Client: A tyrosine on one of the target's helices sits amid the hydrophobic side chains that my nanobody covers. The target is a PemK/MazF family toxin of a type II toxin-antitoxin system, from Euryarchaeota.

Target sequence: MPKQGEIWTAPFPYFDDRGKLTFKIRPTLIVSNDEFNDNALDVIICQISRFEYERILKLPSKMRSKIKIITNNDLDPNTSGKLRNISIIKPYKLFSISKDKLNNYKFIGKLKPKAMSEISLVLKEVFQTENISSQDTP

Starting nanobody: QVQLQESGGGLVQAGGSLRLSCAASGTIFGLVATGWYRQAPGKERELVAGILSNGKTRYADSVKSRFTISRDNAKNTVYLQMNSLKPEDTAVYYCAALNMRNPGIIYWGQGTQVTVSS

Backbone model:
Amino acid sequence: MPKQGEIWTAPFPYFDDRGKLTFKIRPTLIVSNDEFNDNALDVIICQISRFEYERILKLPSKMRSKIKIITNNDLDPNTSGKLRNISIIKPYKLFSISKDKLNNYKFIGKLKPKAMSEISLVLKEVFQTENISSQDTP
Amino acid sequence: QVQLQESGGGLVQAGGSLRLSCAASGTIFGLVATGWYRQAPGKERELVAGILSNGKTRYADSVKSRFTISRDNAKNTVYLQMNSLKPEDTAVYYCAALNMRNPGIIYWGQGTQVTVSS
Repeated sequence: MPKQGEIWTAPFPYFDDRGKLTFKIRPTLIVSNDEFNDNALDVIICQISRFEYERILKLPSKMRSKIKIITNNDLDPNTSGKLRNISIIKPYKLFSISKDKLNNYKFIGKLKPKAMSEISLVLKEVFQTENISSQDTP
Repeated sequence: QVQLQESGGGLVQAGGSLRLSCAASGTIFGLVATGWYRQAPGKERELVAGILSNGKTRYADSVKSRFTISRDNAKNTVYLQMNSLKPEDTAVYYCAALNMRNPGIIYWGQGTQVTVSS
């Protein structure tokens, strides 16, 4: 059963240089919580990509503040393999994948609780809007 | 806060060599990427070479095989060895660093002039 904070290989969508939608097998982070993961058919994953010097340094400052840079030191040593590269997590690059499909791919490891908490804060910031339901006052 | 201090620039004849140094100080724990950029008059600043905390390096095509980036962890210093210098390498060279704990900020040095005479 996939759990929040686990890193699995999975097909992840992207648009190529010509604007065509394509899929590549990539490391992905499960960001949905375990109550959701246990009860839904899907889990929600986000993109993990290789740290590429020029691409990261070209991002606007506000967008760089939304990414999480991870190394193998951010992985739980008791349950994890190794990332081949210094990696970035873009918590806002989300995709839904069925648990049945995800189980056909490889478990890589699990983030330490501190690293996962930082990602959860970014997700909260990106999705949090001021009181969408705040008009319930009367 | 991270402070970067460049040194090693100067005037050199074409075909010569220079070694640039970038010493990092301050809250340097978590520096994940350090590199050299250059800006010639009237041109945009461009990446010359970068080194990651895992030792991986990257070079601009125009400097590949002539320039070598390296790091001395004990001194918190990154070096750019520049060989076979050409007049086209004339620029202000800037050190830049990214800390993984605060990726929204890029730290820049003040720059060092490199001038290659023909």

Consultant: That is target Y53, numbering each chain sequentially rather than by an antibody scheme. All structures and binding changes here come from computation, not experiment. Each variant is compared with the template, the best design so far.

Client: What does L52D/L98M do? Binder L52, in CDR2, rests against target F51, Y53 and I86, and L98, in CDR3, against F51.

Consultant: It is predicted to weaken binding, so the template stays. M98 reaches target I56 and L57 as well as F51, but D52 keeps only F51. A carboxylate probably suits this hydrophobic patch poorly.

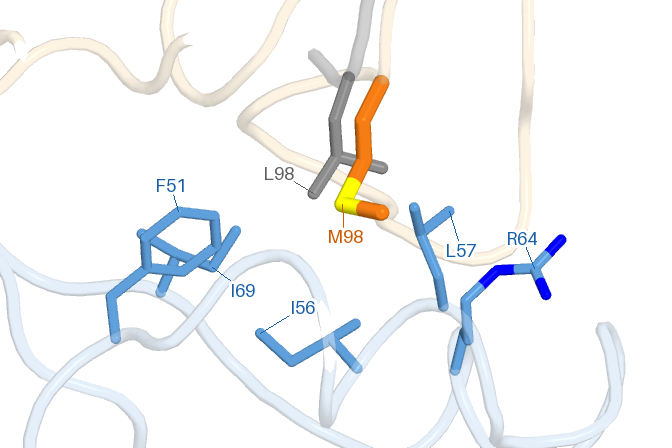
L98M is shown near target F51, I56 and L57, with the old side chain gray, the new one orange and target residues blue. Each close-up shows one of several predicted models, with close polar atoms joined by dashes; the text goes by what most predictions agree on, which may be fewer bonds.

Client: And A33F/N54D? A33, in CDR1, touches target F51 and Y53, while N54, in CDR2, touches I86.

Consultant: This pair is predicted to strengthen binding and becomes the template. F33 lies against target Y53 and L57, and D54 still meets I86. The ring may bury more hydrophobic surface, outweighing the contacts that binder G35 and Y37 lose, though neither substitution is tested alone.

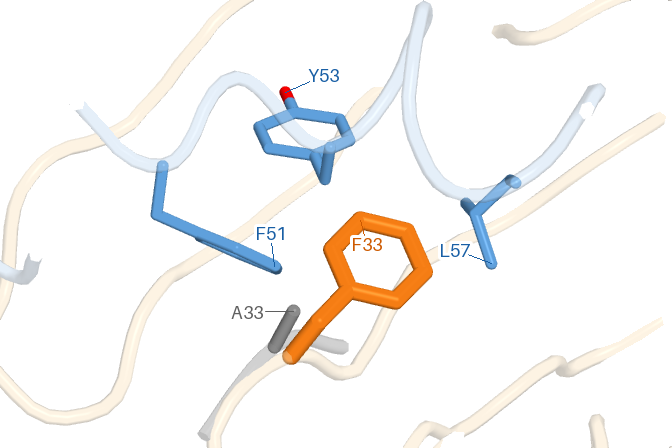
A33F is shown with target F51, Y53 and L57.

Client: How about G50S/L52H/P103S/I106V? G50 grazes target Y53, and L52 meets F51 and Y53. In CDR3, P103 contacts target R64 and hydrogen-bonds to it through the backbone, while I106 touches L57 and R64.

Consultant: Predicted binding weakens sharply, and the template is kept. No reliable pose emerges, so any explanation is tentative, but making several hydrophobic contacts smaller or more polar at once may be too costly.

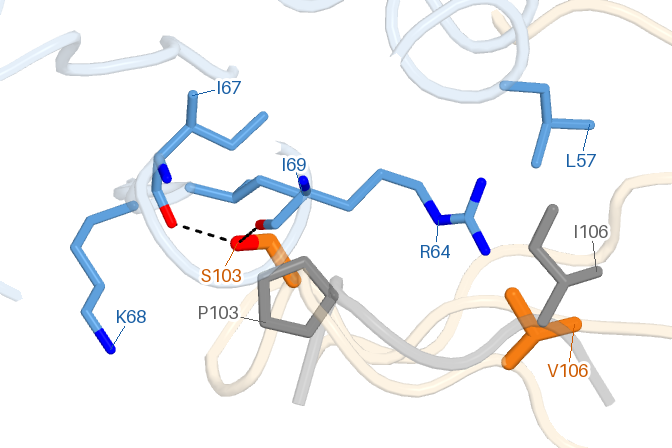
P103S and I106V are shown with target L57, R64 and I69.

Client: What about F33I/S53R? F33 covers target Y53 and L57, and binder S53, in CDR2, just brushes I86.

Consultant: The variant is predicted to weaken binding greatly and is dropped. The complex cannot be placed with confidence. Losing the ring or putting a long, charged side chain beside target I86 could be responsible.

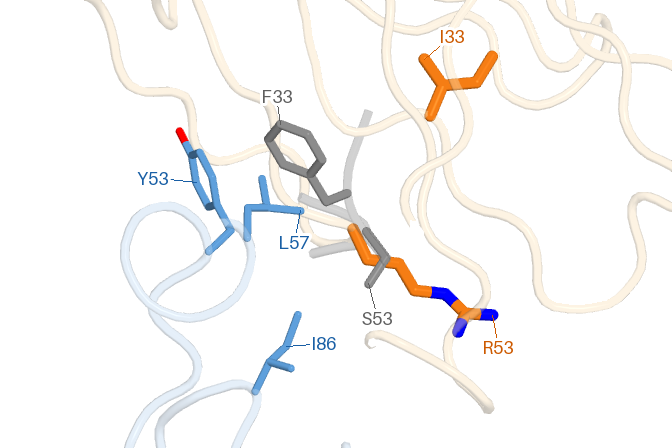
S53R and F33I are shown with target Y53, L57 and I86, the variant laid onto the earlier design's pose.

Client: In CDR3, what of L98I/M100S/R101D/G104P? L98 touches target F51 and L57, M100 touches I69, and R101 has no lasting contact. G104's backbone hydrogen-bonds to target S61 and R64.

Consultant: Together they are predicted to strengthen binding, and all four enter the template. I98 meets target F51, Y53, I56 and L57. P104 keeps the R64 bond and adds I67 and I69, although P103 loses R64. S100 stays on I69, and D101 has no steady partner. Fuller hydrophobic packing and a stiffer loop are plausible reasons.

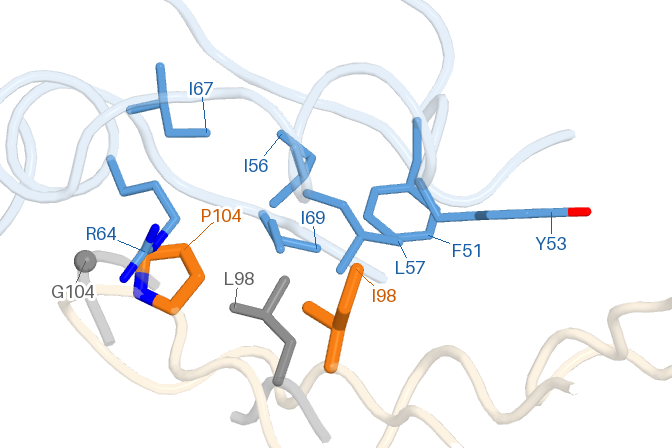
L98I and G104P are shown with target F51, Y53, I56, L57, I67 and I69.

Client: Take S53A/K56L/R58H/P104K. In CDR2, S53 skims target I86, K56 hydrogen-bonds to N85 and the R84 backbone, and R58 forms a salt bridge with E54. P104 holds target R64, I67 and I69.

Consultant: A large weakening is predicted, so nothing carries forward. A53 still skims I86, but L56 loses both bonds, and H58 trades the salt bridge for target Y53. K104 leaves the isoleucines for target S61, R64 and S65. Losing polar anchors and packing together likely explains it.

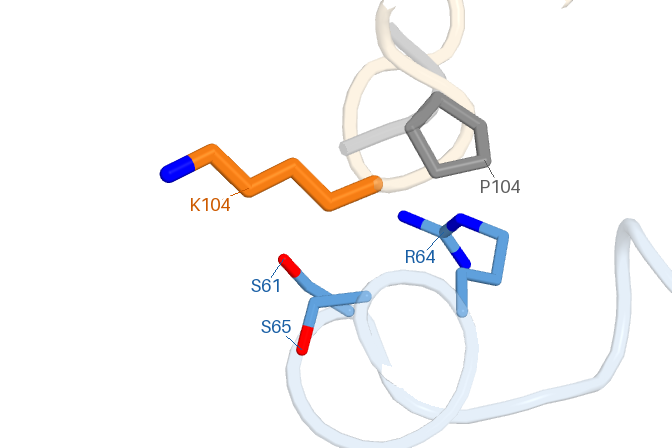
P104K is shown with target S61, R64 and S65, the old binder laid onto the new pose.

Client: And F33Y/R58N? F33 now sits on target F51 and Y53, and R58 pairs with E54.

Consultant: These are predicted to weaken binding, and the template stands. Y33 keeps both aromatic neighbors, while N58 hydrogen-bonds to target Y53 instead of pairing with E54. The missing salt bridge is a likely cost, though the added hydroxyl may matter too.

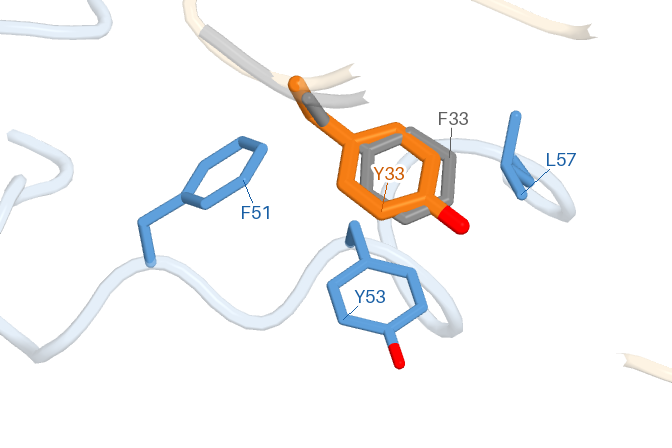
F33Y is shown with target F51, Y53 and L57.

Client: What happens with G50R/I98V? G50 is at the edge of target Y53, and I98 spans F51, Y53, I56 and L57.

Consultant: Binding is predicted to weaken markedly, so both are discarded. The shorter V98 no longer reaches target I56 or L57. R50 finds no steady target partner and sits close to the binder's own R58. Lost packing and charge repulsion may both contribute.

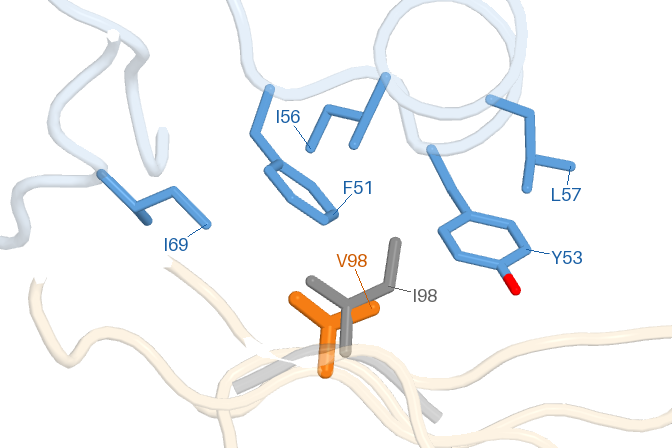
I98V is shown with target F51, Y53, I56 and L57.

Client: How does N99E/N102G fare? Both are in CDR3, where N99 lightly touches target I69 and N102 lies against E118.

Consultant: The prediction is stronger binding, making this the template. E99 has no steady contact, and G102 only grazes target K68 and E118. However, binder D101 now forms a salt bridge with target K114, despite the like charge of E118 nearby. Glycine may let the loop settle differently, so the benefit could be indirect.

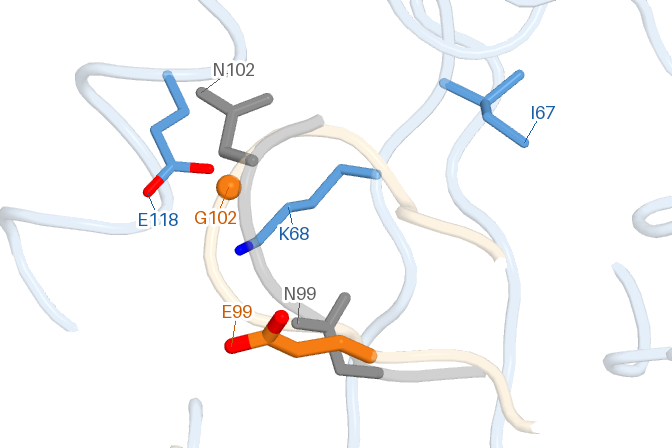
N102G and N99E are shown with target I67, K68 and E118.

Client: What about D101E/P104L? D101 has that bridge to target K114, and P104 rests on R64, I67 and I69.

Consultant: Weaker binding is predicted, so the template is unchanged. L104 keeps proline's contacts, but E101 loses K114, and binder S100 loses target I69 and its backbone hydrogen bond to K68. These conservative substitutions seem to disturb the loop's fit.

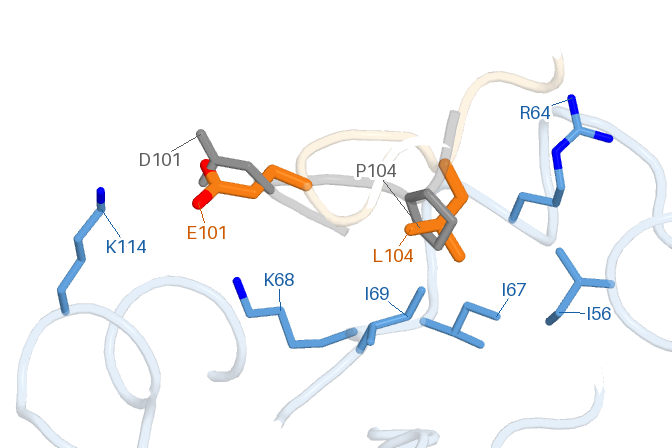
P104L and D101E are shown with target R64, I67, I69 and K114.

Client: And F33R/D101E? F33 contacts target F51 and Y53, and D101 pairs with K114.

Consultant: This variant is predicted to weaken binding severely and is set aside. E101 keeps the bridge here, so it can reach K114. R33 still meets both rings, but binder L47 and L52 lose target Y53. A charge within the hydrophobic patch is the likelier problem, although it is not isolated.

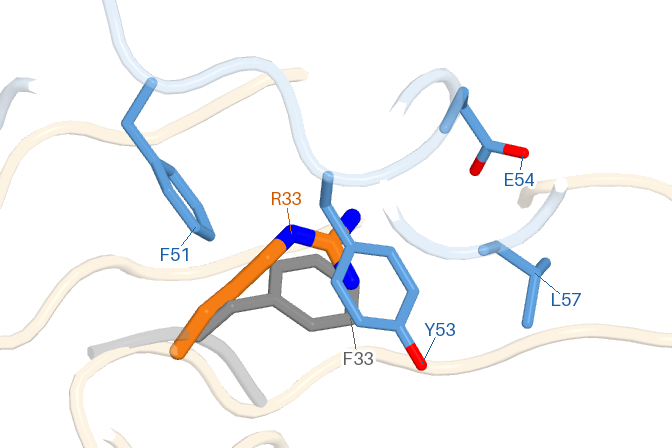
F33R is shown with target F51, Y53, E54 and L57.

Client: Consider F29S/R58N/I98L/I105T. Binder F29, in CDR1, and I105, in CDR3, have no steady target contact. R58 pairs with target E54, and I98 touches F51, Y53, I56 and L57.

Consultant: The set is predicted to weaken binding and is not kept. S29, N58 and T105 make no lasting contact, L98 exchanges target L57 for I69, and P104 loses its bond to R64. The absent E54 bridge is again a plausible cause.

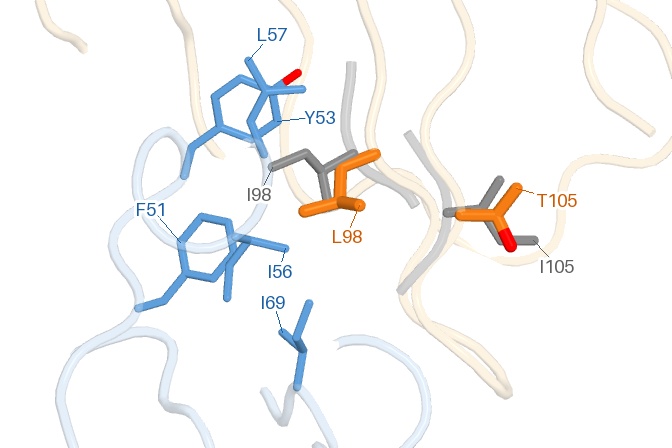
I98L and I105T are shown with target F51, Y53, I56, L57 and I69.

Client: What of L52I/D54K/R58H/P104E? L52 touches target F51, Y53 and I86, D54 touches I86, R58 pairs with E54, and P104 meets R64, I67 and I69.

Consultant: Predicted binding becomes far weaker, leaving the template in place. Without a trustworthy pose, contacts cannot explain it. Removing the bridging arginine and placing a charge beside the target's isoleucines are both suspects.

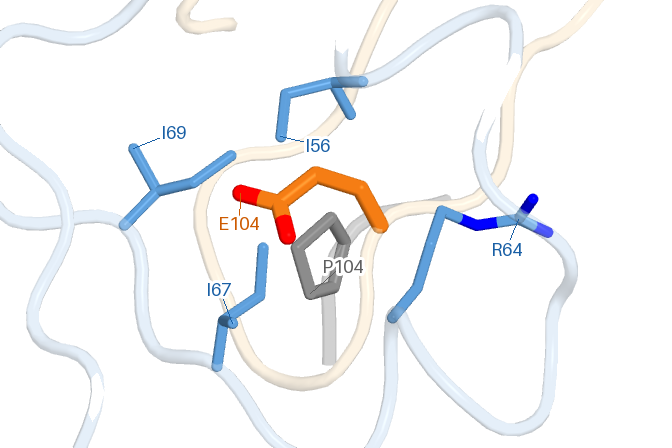
P104E is shown with target R64, I67 and I69, the variant laid onto the earlier design's pose.

Client: How about G50S/S100Y? G50 brushes target Y53, while S100 touches I69 and bonds to K68 through its backbone.

Consultant: They are predicted to weaken binding greatly, and neither is retained. S50 still only brushes Y53. Y100 meets target I69 and T71 but lacks the K68 bond, and binder I98 loses L57. The bulky ring may displace CDR3, though serine at 50 could share the blame.

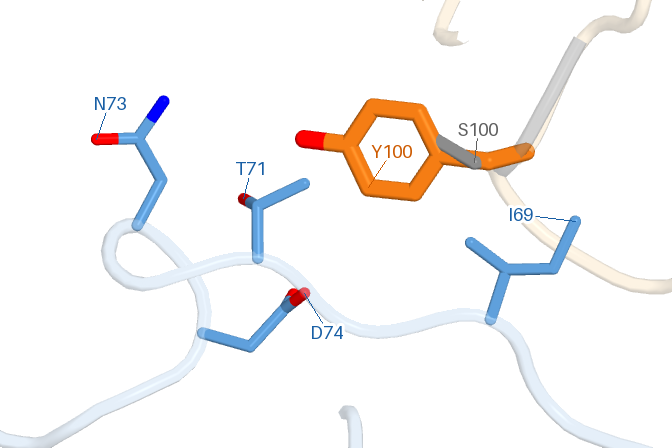
S100Y is shown with target I69 and T71.

Client: And G50M/S53T? G50 has slight contact with target Y53, and binder S53 with T71 and I86.

Consultant: Binding is predicted to stay about the same, so the template remains. M50 packs against target Y53, and T53 contacts as lightly as serine. Binder L52 loses Y53 and K56 loses its R84 bond, perhaps offsetting the gain. Position 50 can apparently accommodate bulk.

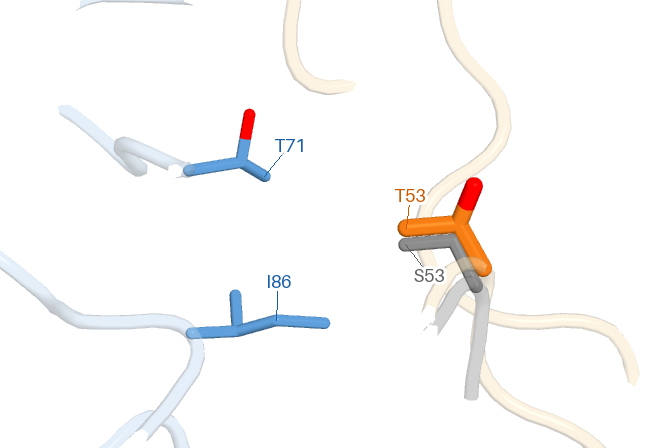
S53T is shown with target T71 and I86.

Client: Which design is best overall?

Consultant: The one carrying A33F/N54D/L98I/N99E/M100S/R101D/N102G/G104P. It has a confidently modelled interface and is predicted to bind far more strongly than the start.

Its sequence: QVQLQESGGGLVQAGGSLRLSCAASGTIFGLVFTGWYRQAPGKERELVAGILSDGKTRYADSVKSRFTISRDNAKNTVYLQMNSLKPEDTAVYYCAAIESDGPPIIYWGQGTQVTVSS

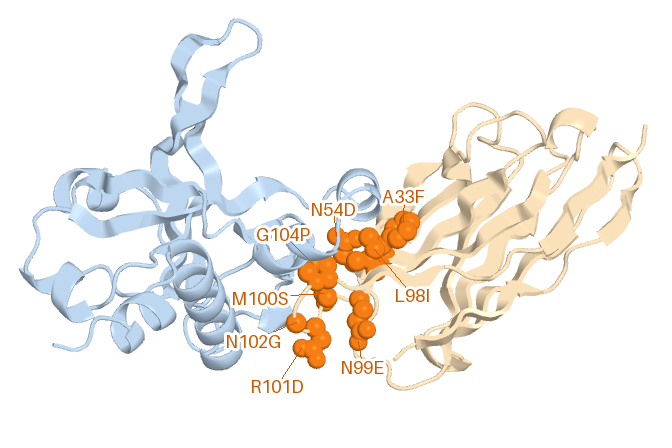
The whole final complex is shown with the target pale blue, the binder pale orange and side chains differing from the start as orange spheres.

Client: So what does this target want from a binder?

Consultant: The predictions favor hydrophobic cover for target F51, Y53, I56 and L57, chiefly from binder F33, L52 and I98, supported by V32, I106 and framework Y37 and L47. In CDR3, they favor a small residue at 100, glycine at 102 and proline at 104, fitting along target R64 and I67 to I69. Around the rim, they favor binder R58 paired with target E54, K56 bonded to R84 and N85, and D101 near K114.

Because the substitutions come in groups, individual preferences are inferences. Still, the predictions argue against charges at binder positions 33, 50, 52 or 104, a shorter side chain at 98, a bulky ring at 100, and giving up the arginine at 58.